Designing a nanobody against a bacterial YCII-related domain-containing protein

The target, a YCII-related domain-containing protein: MKYFIVEGILKKQEKVDESIMKEHMAYTQKAMDTGLILMSGLKADMSGGIFVIKSESIEKLMEYLSSEPFKVSGIQDYKVIEFSAHYFNQSPSKWFDN

The starting nanobody, numbered sequentially like the target: QVQLVESGGGLAQAGGSLRLSCAASGRTSSIDMSAWFRQPPGKEREFVAAGYRDDGNTYYADSVKGRFTISRDNAKNTVYLQMNSLKPEDTAVYYCAASLLSSRWSVAAFLYWGQGTQVTVSS

In silico complex, binder last:
């Protein structure tokens, strides 16, 4: 199992079709529910999202991203950084909890 | 179905202040995050400020930090942008935008946008 940081890059700051938004949310929620996404959030400049995900390979991850509704509709591109997971703190929700 | 209407734009002198309002109507209960964007003349639309509905977390573009403040009145379904220490480079059309409760998964895309309000800052 390999681990990645995925950066979403919105091409334009404009209205997104509601049906495409709902498809995107369902697509990413499924990866969260199956335990593939560890955590997600938004870049501070609102230019896209970031999530931490695991996959069997970069090829499998790119296949997943290529079918993602924002990618398919040309709204968002993705950049991928593979990393080795070595040192851990408590769960993400507790770590960000004040 | 959510509609957003901006108001409060206009002319200001450098160093002055303006307060923008964004009134939401329709099915507003699903809105999680509200934001302000702006489009300067001849440039692409850019992020200004955002705030989550329920927890007070706010985010600002570096160019406006310390000068602009986003706030909201949930009873009135209205989001504000207090703009202080205005500069000529703040001249733009300002847009209000809103996103749904689950949009924080990896989405910085907004479903609902207002028509825009012009802000012009003269030297």
């Amino acid at each position: 199992m390999k681990y990645f940081i995925v950066e979403g890059i919105l091409k334009k700051q404009e209205k997104v079709d509601e049906s495409i938004m709902k498809e995107h949310m369902a697509y990413t929620q499924k990866a969260m529910d199956t335990g593939l996404i560890l955590m997600s959030g938004l870049k501070a400049d609102m230019s896209g999202g970031i999530f931490v995900i695991k996959s069997e390979s970069i090829e499998k991850l790119m296949e997943y991203l290529s079918s993602e509704p924002f990618k398919v509709s040309g709204i968002q591109d993705y950049k991928v950084i593979e990393f080795s997971a070595h040192y851990f703190n408590q769960s993400p929700s507790k770590w960000f909890d004040n | 179905q959510v509609q957003l209407v901006e108001s409060g734009g206009g002319l200001a002198q450098a160093g002055g202040s303006l307060r923008l309002s964004c009134a939401a109507s329709g099915r507003t209960s699903s809105i999680d995050m509200s934001a302000w964007f702006r489009q300067p003349p001849g440039k692409e639309r850019e992020f200004v400020a955002a705030g989550y509905r329920d927890d007070g977390n706010t985010y600002y573009a570096d160019s406006v930090k310390g000068r602009f403040t986003i706030s909201r009145d949930n009873a009135k379904n209205t989001v504000y942008l207090q703009m202080n220490s205005l500069k000529p480079e703040d001249t733009a059309v300002y847009y209000c935008a809103a996103s749904l409760l689950s949009s924080r998964w990896s989405v910085a895309a907004f479903l609902y946008w207002g028509q825009g309000t012009q802000v012009t800052v003269s030297s």

All structures and binding outcomes here are computational predictions, and none has been measured.

1. What does W to R at position 105 do? Predicted binding is stronger. The tryptophan in this CDR3 position lies against target M32. Arginine gives up that contact but keeps the backbone hydrogen bond to target S40, and binder F110 picks up target M46. The aromatic ring seems dispensable, though the gain has no obvious cause. This candidate becomes the reference, the design to beat.

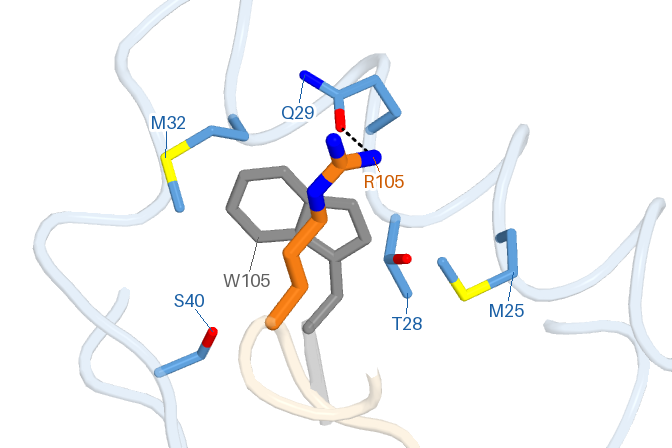
W to R at position 105 near target M32 and S40, with the old side chain gray, the new one orange and target residues blue. Dashes in these pictures mark polar contacts in a single prediction; the text goes by what most predictions agree on, which may be fewer bonds.

2. How does F to L at position 110, also in CDR3, fare? It is predicted to be neutral. Phenylalanine touches target M46, whereas leucine meets target V16, D17, E18 and M21 as the nanobody shifts position. Gains and losses elsewhere may cancel out, and the reference keeps F110.

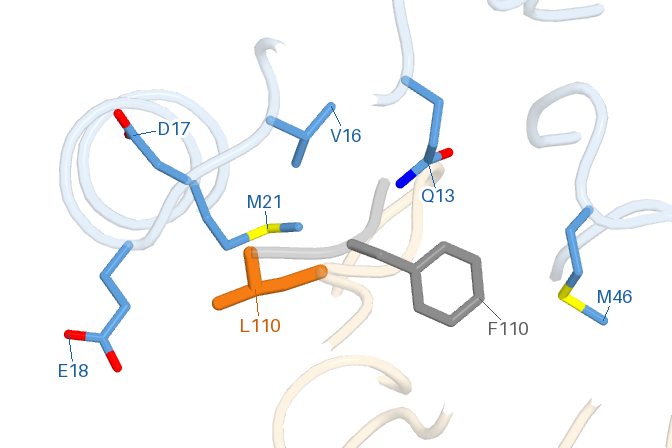
F to L at position 110, with target V16, D17, E18, M21 and M46.

3. What about L to M at neighboring position 111? The candidate is predicted to bind better. Leucine contacts target E18, and methionine reaches both E18 and M21, plausibly because its flexible, nonpolar chain adapts to that helix surface. M111 joins the reference.

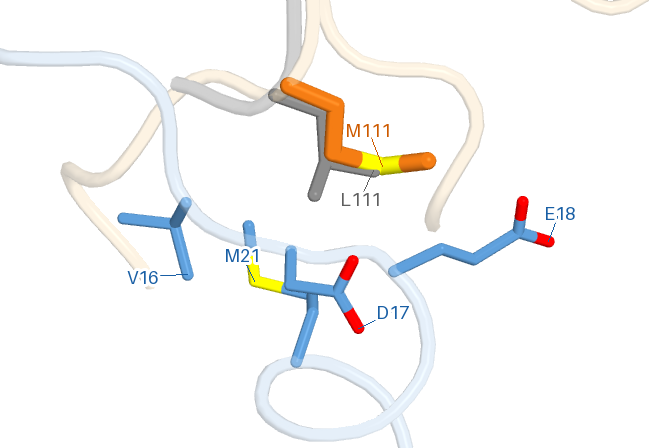
L to M at position 111, beside target E18 and M21.

4. What happens with F to P at position 110? Predicted binding is much weaker. In the reference, F110 forms a backbone-to-backbone hydrogen bond with target V16, while the candidate has no reliable binding arrangement. Proline lacks an amide hydrogen and restricts the backbone, but losing the ring could matter too. F110 stays.

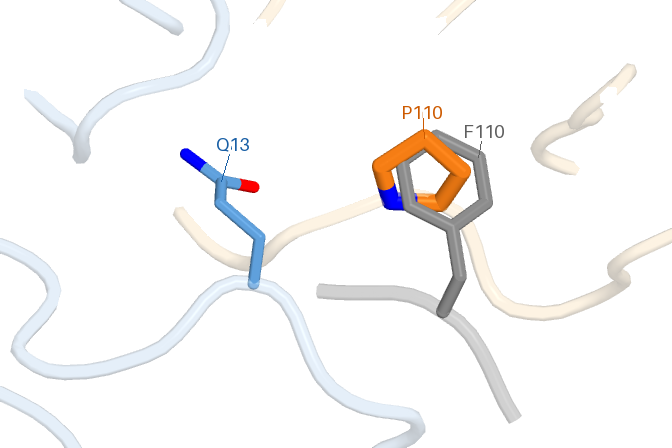
F to P at position 110, with target Q13.

5. Does L to S at position 101 change anything? Predicted binding is about the same. This CDR3 leucine rests on target M21, and the small, polar serine has no lasting contact. New contacts from binder M33 to target L42 and binder R104 to target Q29 may compensate. The substitution is not kept.

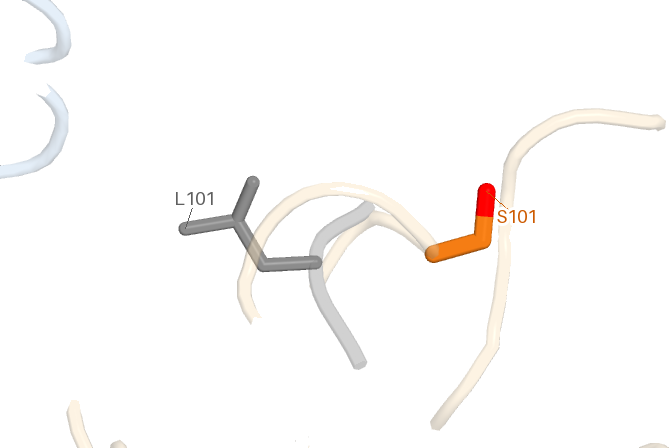
L to S at position 101, with the old binder overlaid on the new pose and no target residue near enough to draw.

6. What comes of combining G to D at position 56, S to N at position 99 and M to L at position 111? Together they are predicted to be beneficial. Position 56, in CDR2, makes no consistent contact before or after, and N99 in CDR3 only grazes target M21. The restored L111 retains methionine's contacts with target E18 and M21, adding V16 and a backbone hydrogen bond to K15. Binder R104 also hydrogen-bonds to target Q29. No single substitution can take the credit, and all three enter the reference.

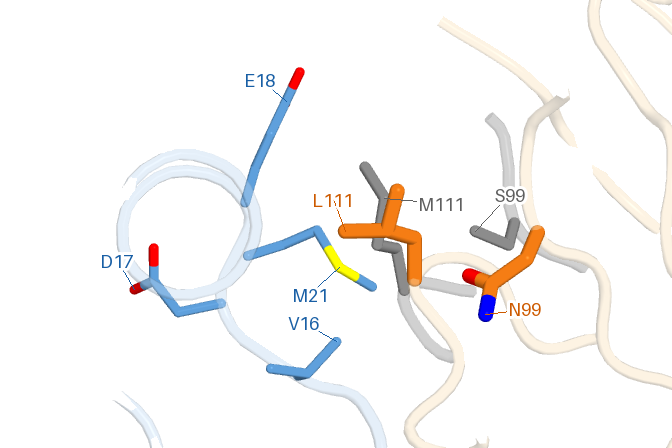
M to L at position 111 and S to N at position 99, with target V16, D17, E18 and M21.

7. How does F to S at position 110 turn out? The candidate is predicted to bind far worse, and it cannot be placed on the target with confidence. Serine could in principle make the same backbone bond to target V16, so the phenylalanine side chain probably helps hold the loop in place. The reference is unchanged.

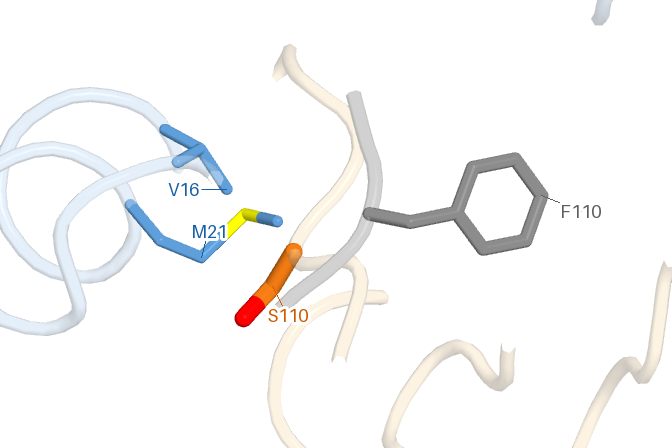
F to S at position 110, overlaid on the earlier design's pose, with target V16 and M21.

8. What is the effect of A to Q at position 109? It is predicted to be strongly deleterious. This CDR3 alanine sits against the hydrophobic target residues L10, V16 and F70. Glutamine keeps them, reaches I75 and hydrogen-bonds to the K12 backbone, but binder L111 loses its bond to target K15. The extra bulk may displace the loop, so more contacts need not mean a better fit. A109 stays.

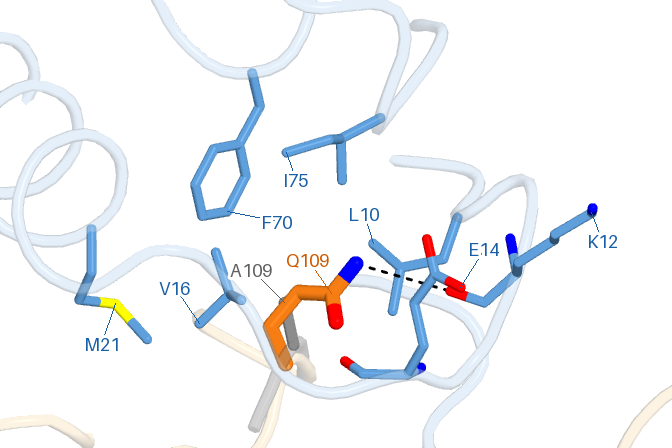
A to Q at position 109, among target L10, K12, V16, F70 and I75.

9. And A to V at position 109? Predicted binding is much weaker. Valine adds target M21 to alanine's contacts, while binder L111 loses both its hold on target V16 and its bond to K15. Since valine is nonpolar, size looks like a better explanation than polarity. The reference keeps alanine.

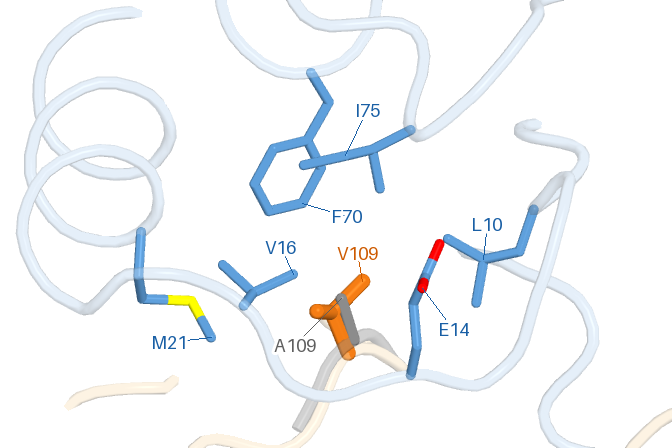
A to V at position 109, among target L10, V16, M21 and F70.

10. What does V to G at position 107 do? The substitution is predicted to be neutral. The CDR3 valine nestles against target M21 and F70, whereas glycine only brushes nearby residues, including H24, L42 and F70. Binder Y52 gains target L42 and M46, and binder R105 takes over the bond to target Q29 from R104, which may offset the loss. V107 remains in the reference.

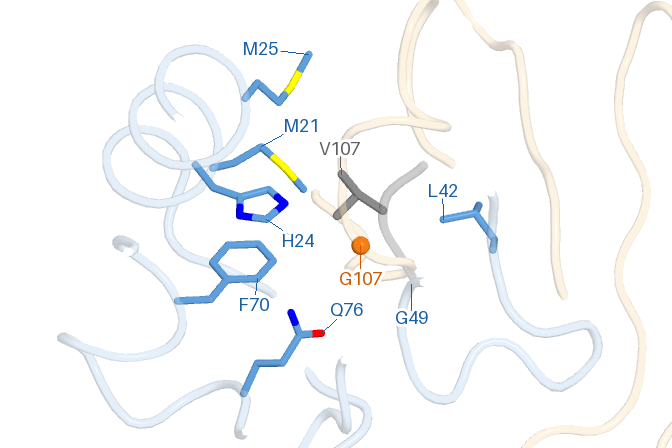
V to G at position 107, with target M21, H24, L42 and F70.

11. How does L to I at position 111 compare? The candidate is predicted to bind worse. Isoleucine keeps target E18 and M21 but loses V16 and the backbone bond to K15. Unlike leucine and methionine, it branches right beside the backbone, which may hinder a close approach to this target loop. L111 is retained.

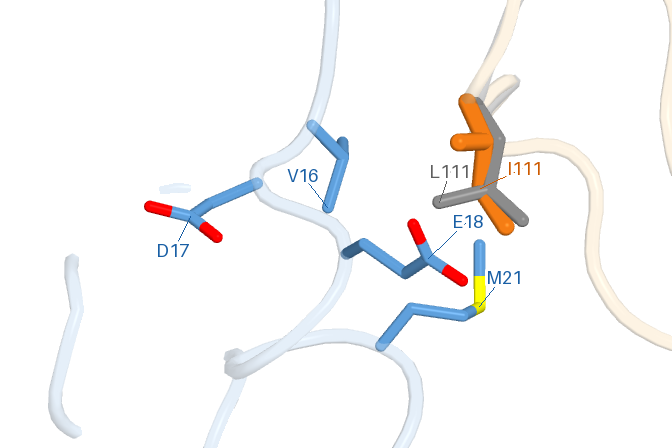
L to I at position 111, with target V16, E18 and M21.

12. What about R to H at position 104, A to V at position 109 and F to R at position 110 together? Predicted binding is far weaker. No dependable complex emerges to compare with the reference, where these CDR3 positions engage target M25 and Q29, the patch around F70, and the V16 backbone. V109 is heavily penalized on its own, so the other two substitutions cannot be judged. None is kept.

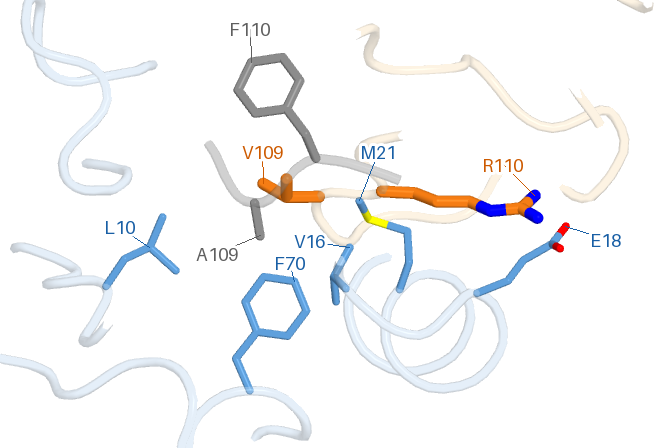
A to V at position 109 and F to R at position 110, overlaid on the earlier design's pose, with target L10, V16, M21 and F70.

13. What follows from R to Y at position 104? It is predicted to be deleterious. Arginine lies along target M25 and hydrogen-bonds to Q29. Tyrosine contacts M21 and M25 without that bond, and binder L111 loses target K15 and V16. A long, flexible hydrogen-bond donor seems to suit this helix better than a rigid ring, and R104 stays.

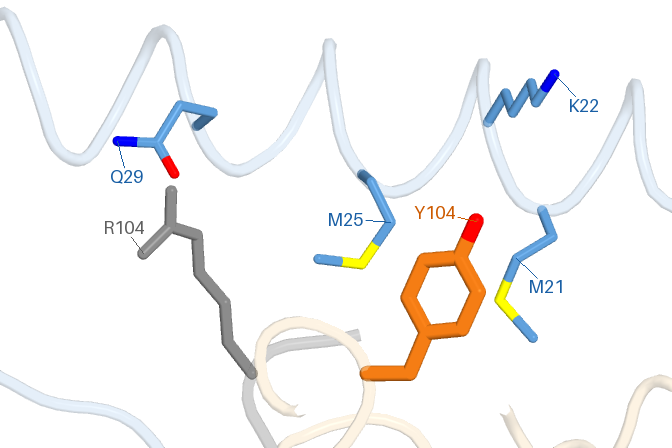
R to Y at position 104, with target M21, M25 and Q29.

14. How does A to K at position 109 fare? The candidate is predicted to bind much worse, with no trustworthy placement on the target. Lysine would bring both length and charge to alanine's spot against target L10, V16 and F70, consistent with a crowded site. It is not adopted.

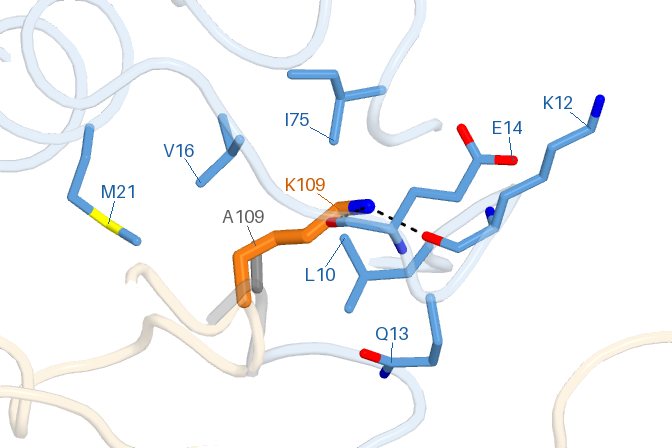
A to K at position 109, with target L10, K12, V16 and I75.

15. What happens with Y to D at position 59, in CDR2? Predicted binding is much weaker. Tyrosine rests against target A44, while the aspartate candidate has no well-defined bound position. Losing the broad ring and placing a negative charge near target D45 could both contribute. The reference keeps Y59.

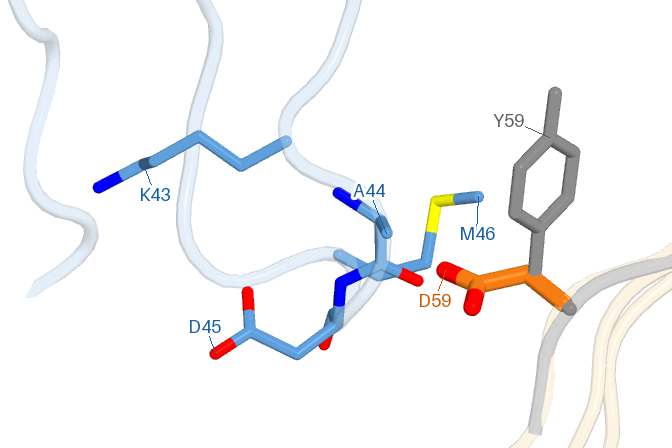
Y to D at position 59, overlaid on the earlier design's pose, with target K43, A44, D45 and M46.

16. What does L to P at position 111 do? The candidate is predicted to bind worse. Proline only skims target K15, V16 and M21, giving up leucine's packing and its backbone bond to K15. Like isoleucine, it constrains the backbone, which may be their shared drawback. L111 stays.

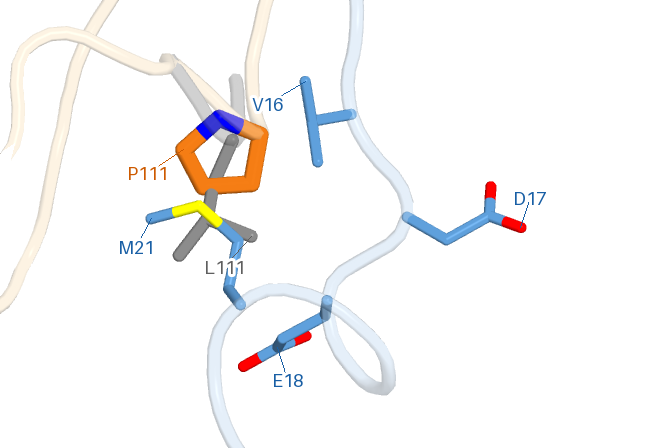
L to P at position 111, with target V16, E18 and M21.

17. What about A to I at position 109? It is predicted to be strongly deleterious. Isoleucine keeps target L10, V16 and F70 and adds M21, but binder F110 loses its backbone bond to V16 and binder A108 leaves target G48. Again, a larger side chain appears to push its neighbors out of position. A109 is retained.

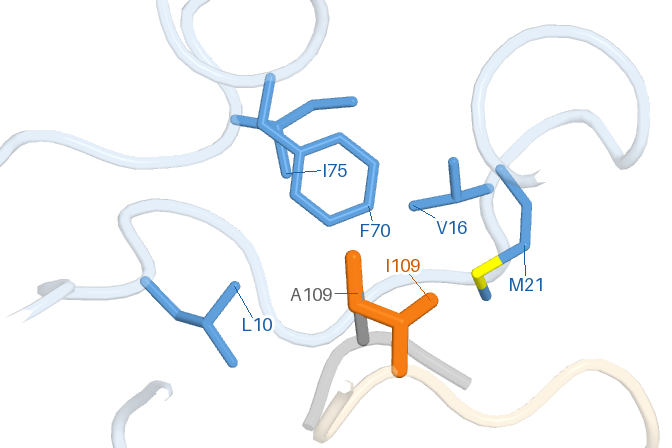
A to I at position 109, among target L10, V16, M21 and F70.

18. How does F to L at position 110 behave in the current reference? Predicted binding is far weaker. The backbone bond to target V16 gives way to glancing contacts with Q13 through V16 and with M46, and binder R104 loses its bond to target Q29. The same substitution is neutral in candidate 2, where the nanobody shifts, so its effect seems to depend on the surrounding sequence. F110 stays.

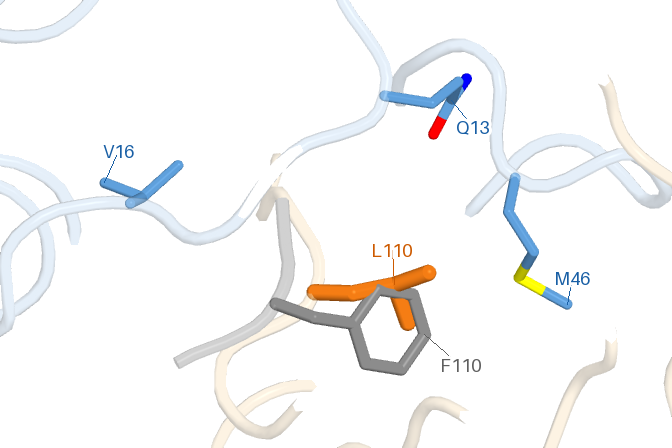
F to L at position 110, with target Q13, V16 and M46.

The best design is candidate 6, which differs from the start by W to R at position 105, G to D at position 56 and S to N at position 99. It is predicted to bind far better than the starting nanobody, with moderate confidence in the modelled interface.

Its sequence: QVQLVESGGGLAQAGGSLRLSCAASGRTSSIDMSAWFRQPPGKEREFVAAGYRDDDNTYYADSVKGRFTISRDNAKNTVYLQMNSLKPEDTAVYYCAANLLSSRRSVAAFLYWGQGTQVTVSS

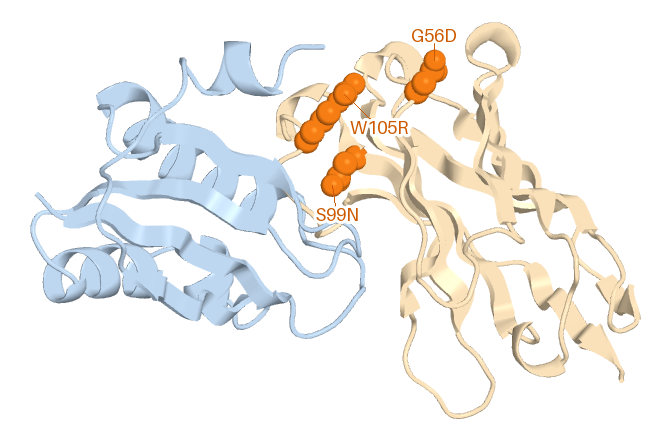
The whole final complex, with the target pale blue, the binder pale orange and side chains that differ from the start as orange spheres.

For this target, the predictions favor a CDR3 that lies close along K15 and V16 and forms backbone hydrogen bonds with them. That calls for a small alanine at binder position 109 against target L10, V16 and F70, phenylalanine at 110, and leucine or methionine at 111 against target E18 and M21. Arginine is preferred to tyrosine at binder position 104, where it reaches target Q29, and to tryptophan at 105. Binder positions 101 and 107 each tolerate a smaller residue.

Outside CDR3, the predictions favor keeping binder Y59 against target A44. Binder M33, F47 and A50 provide nonpolar cover for target M46, and framework F37, R45 and W113 meet target Q13, though none of these is tested by substitution. The changes to avoid are anything larger than alanine at 109, replacing phenylalanine at 110, isoleucine or proline at 111, and aspartate at 59.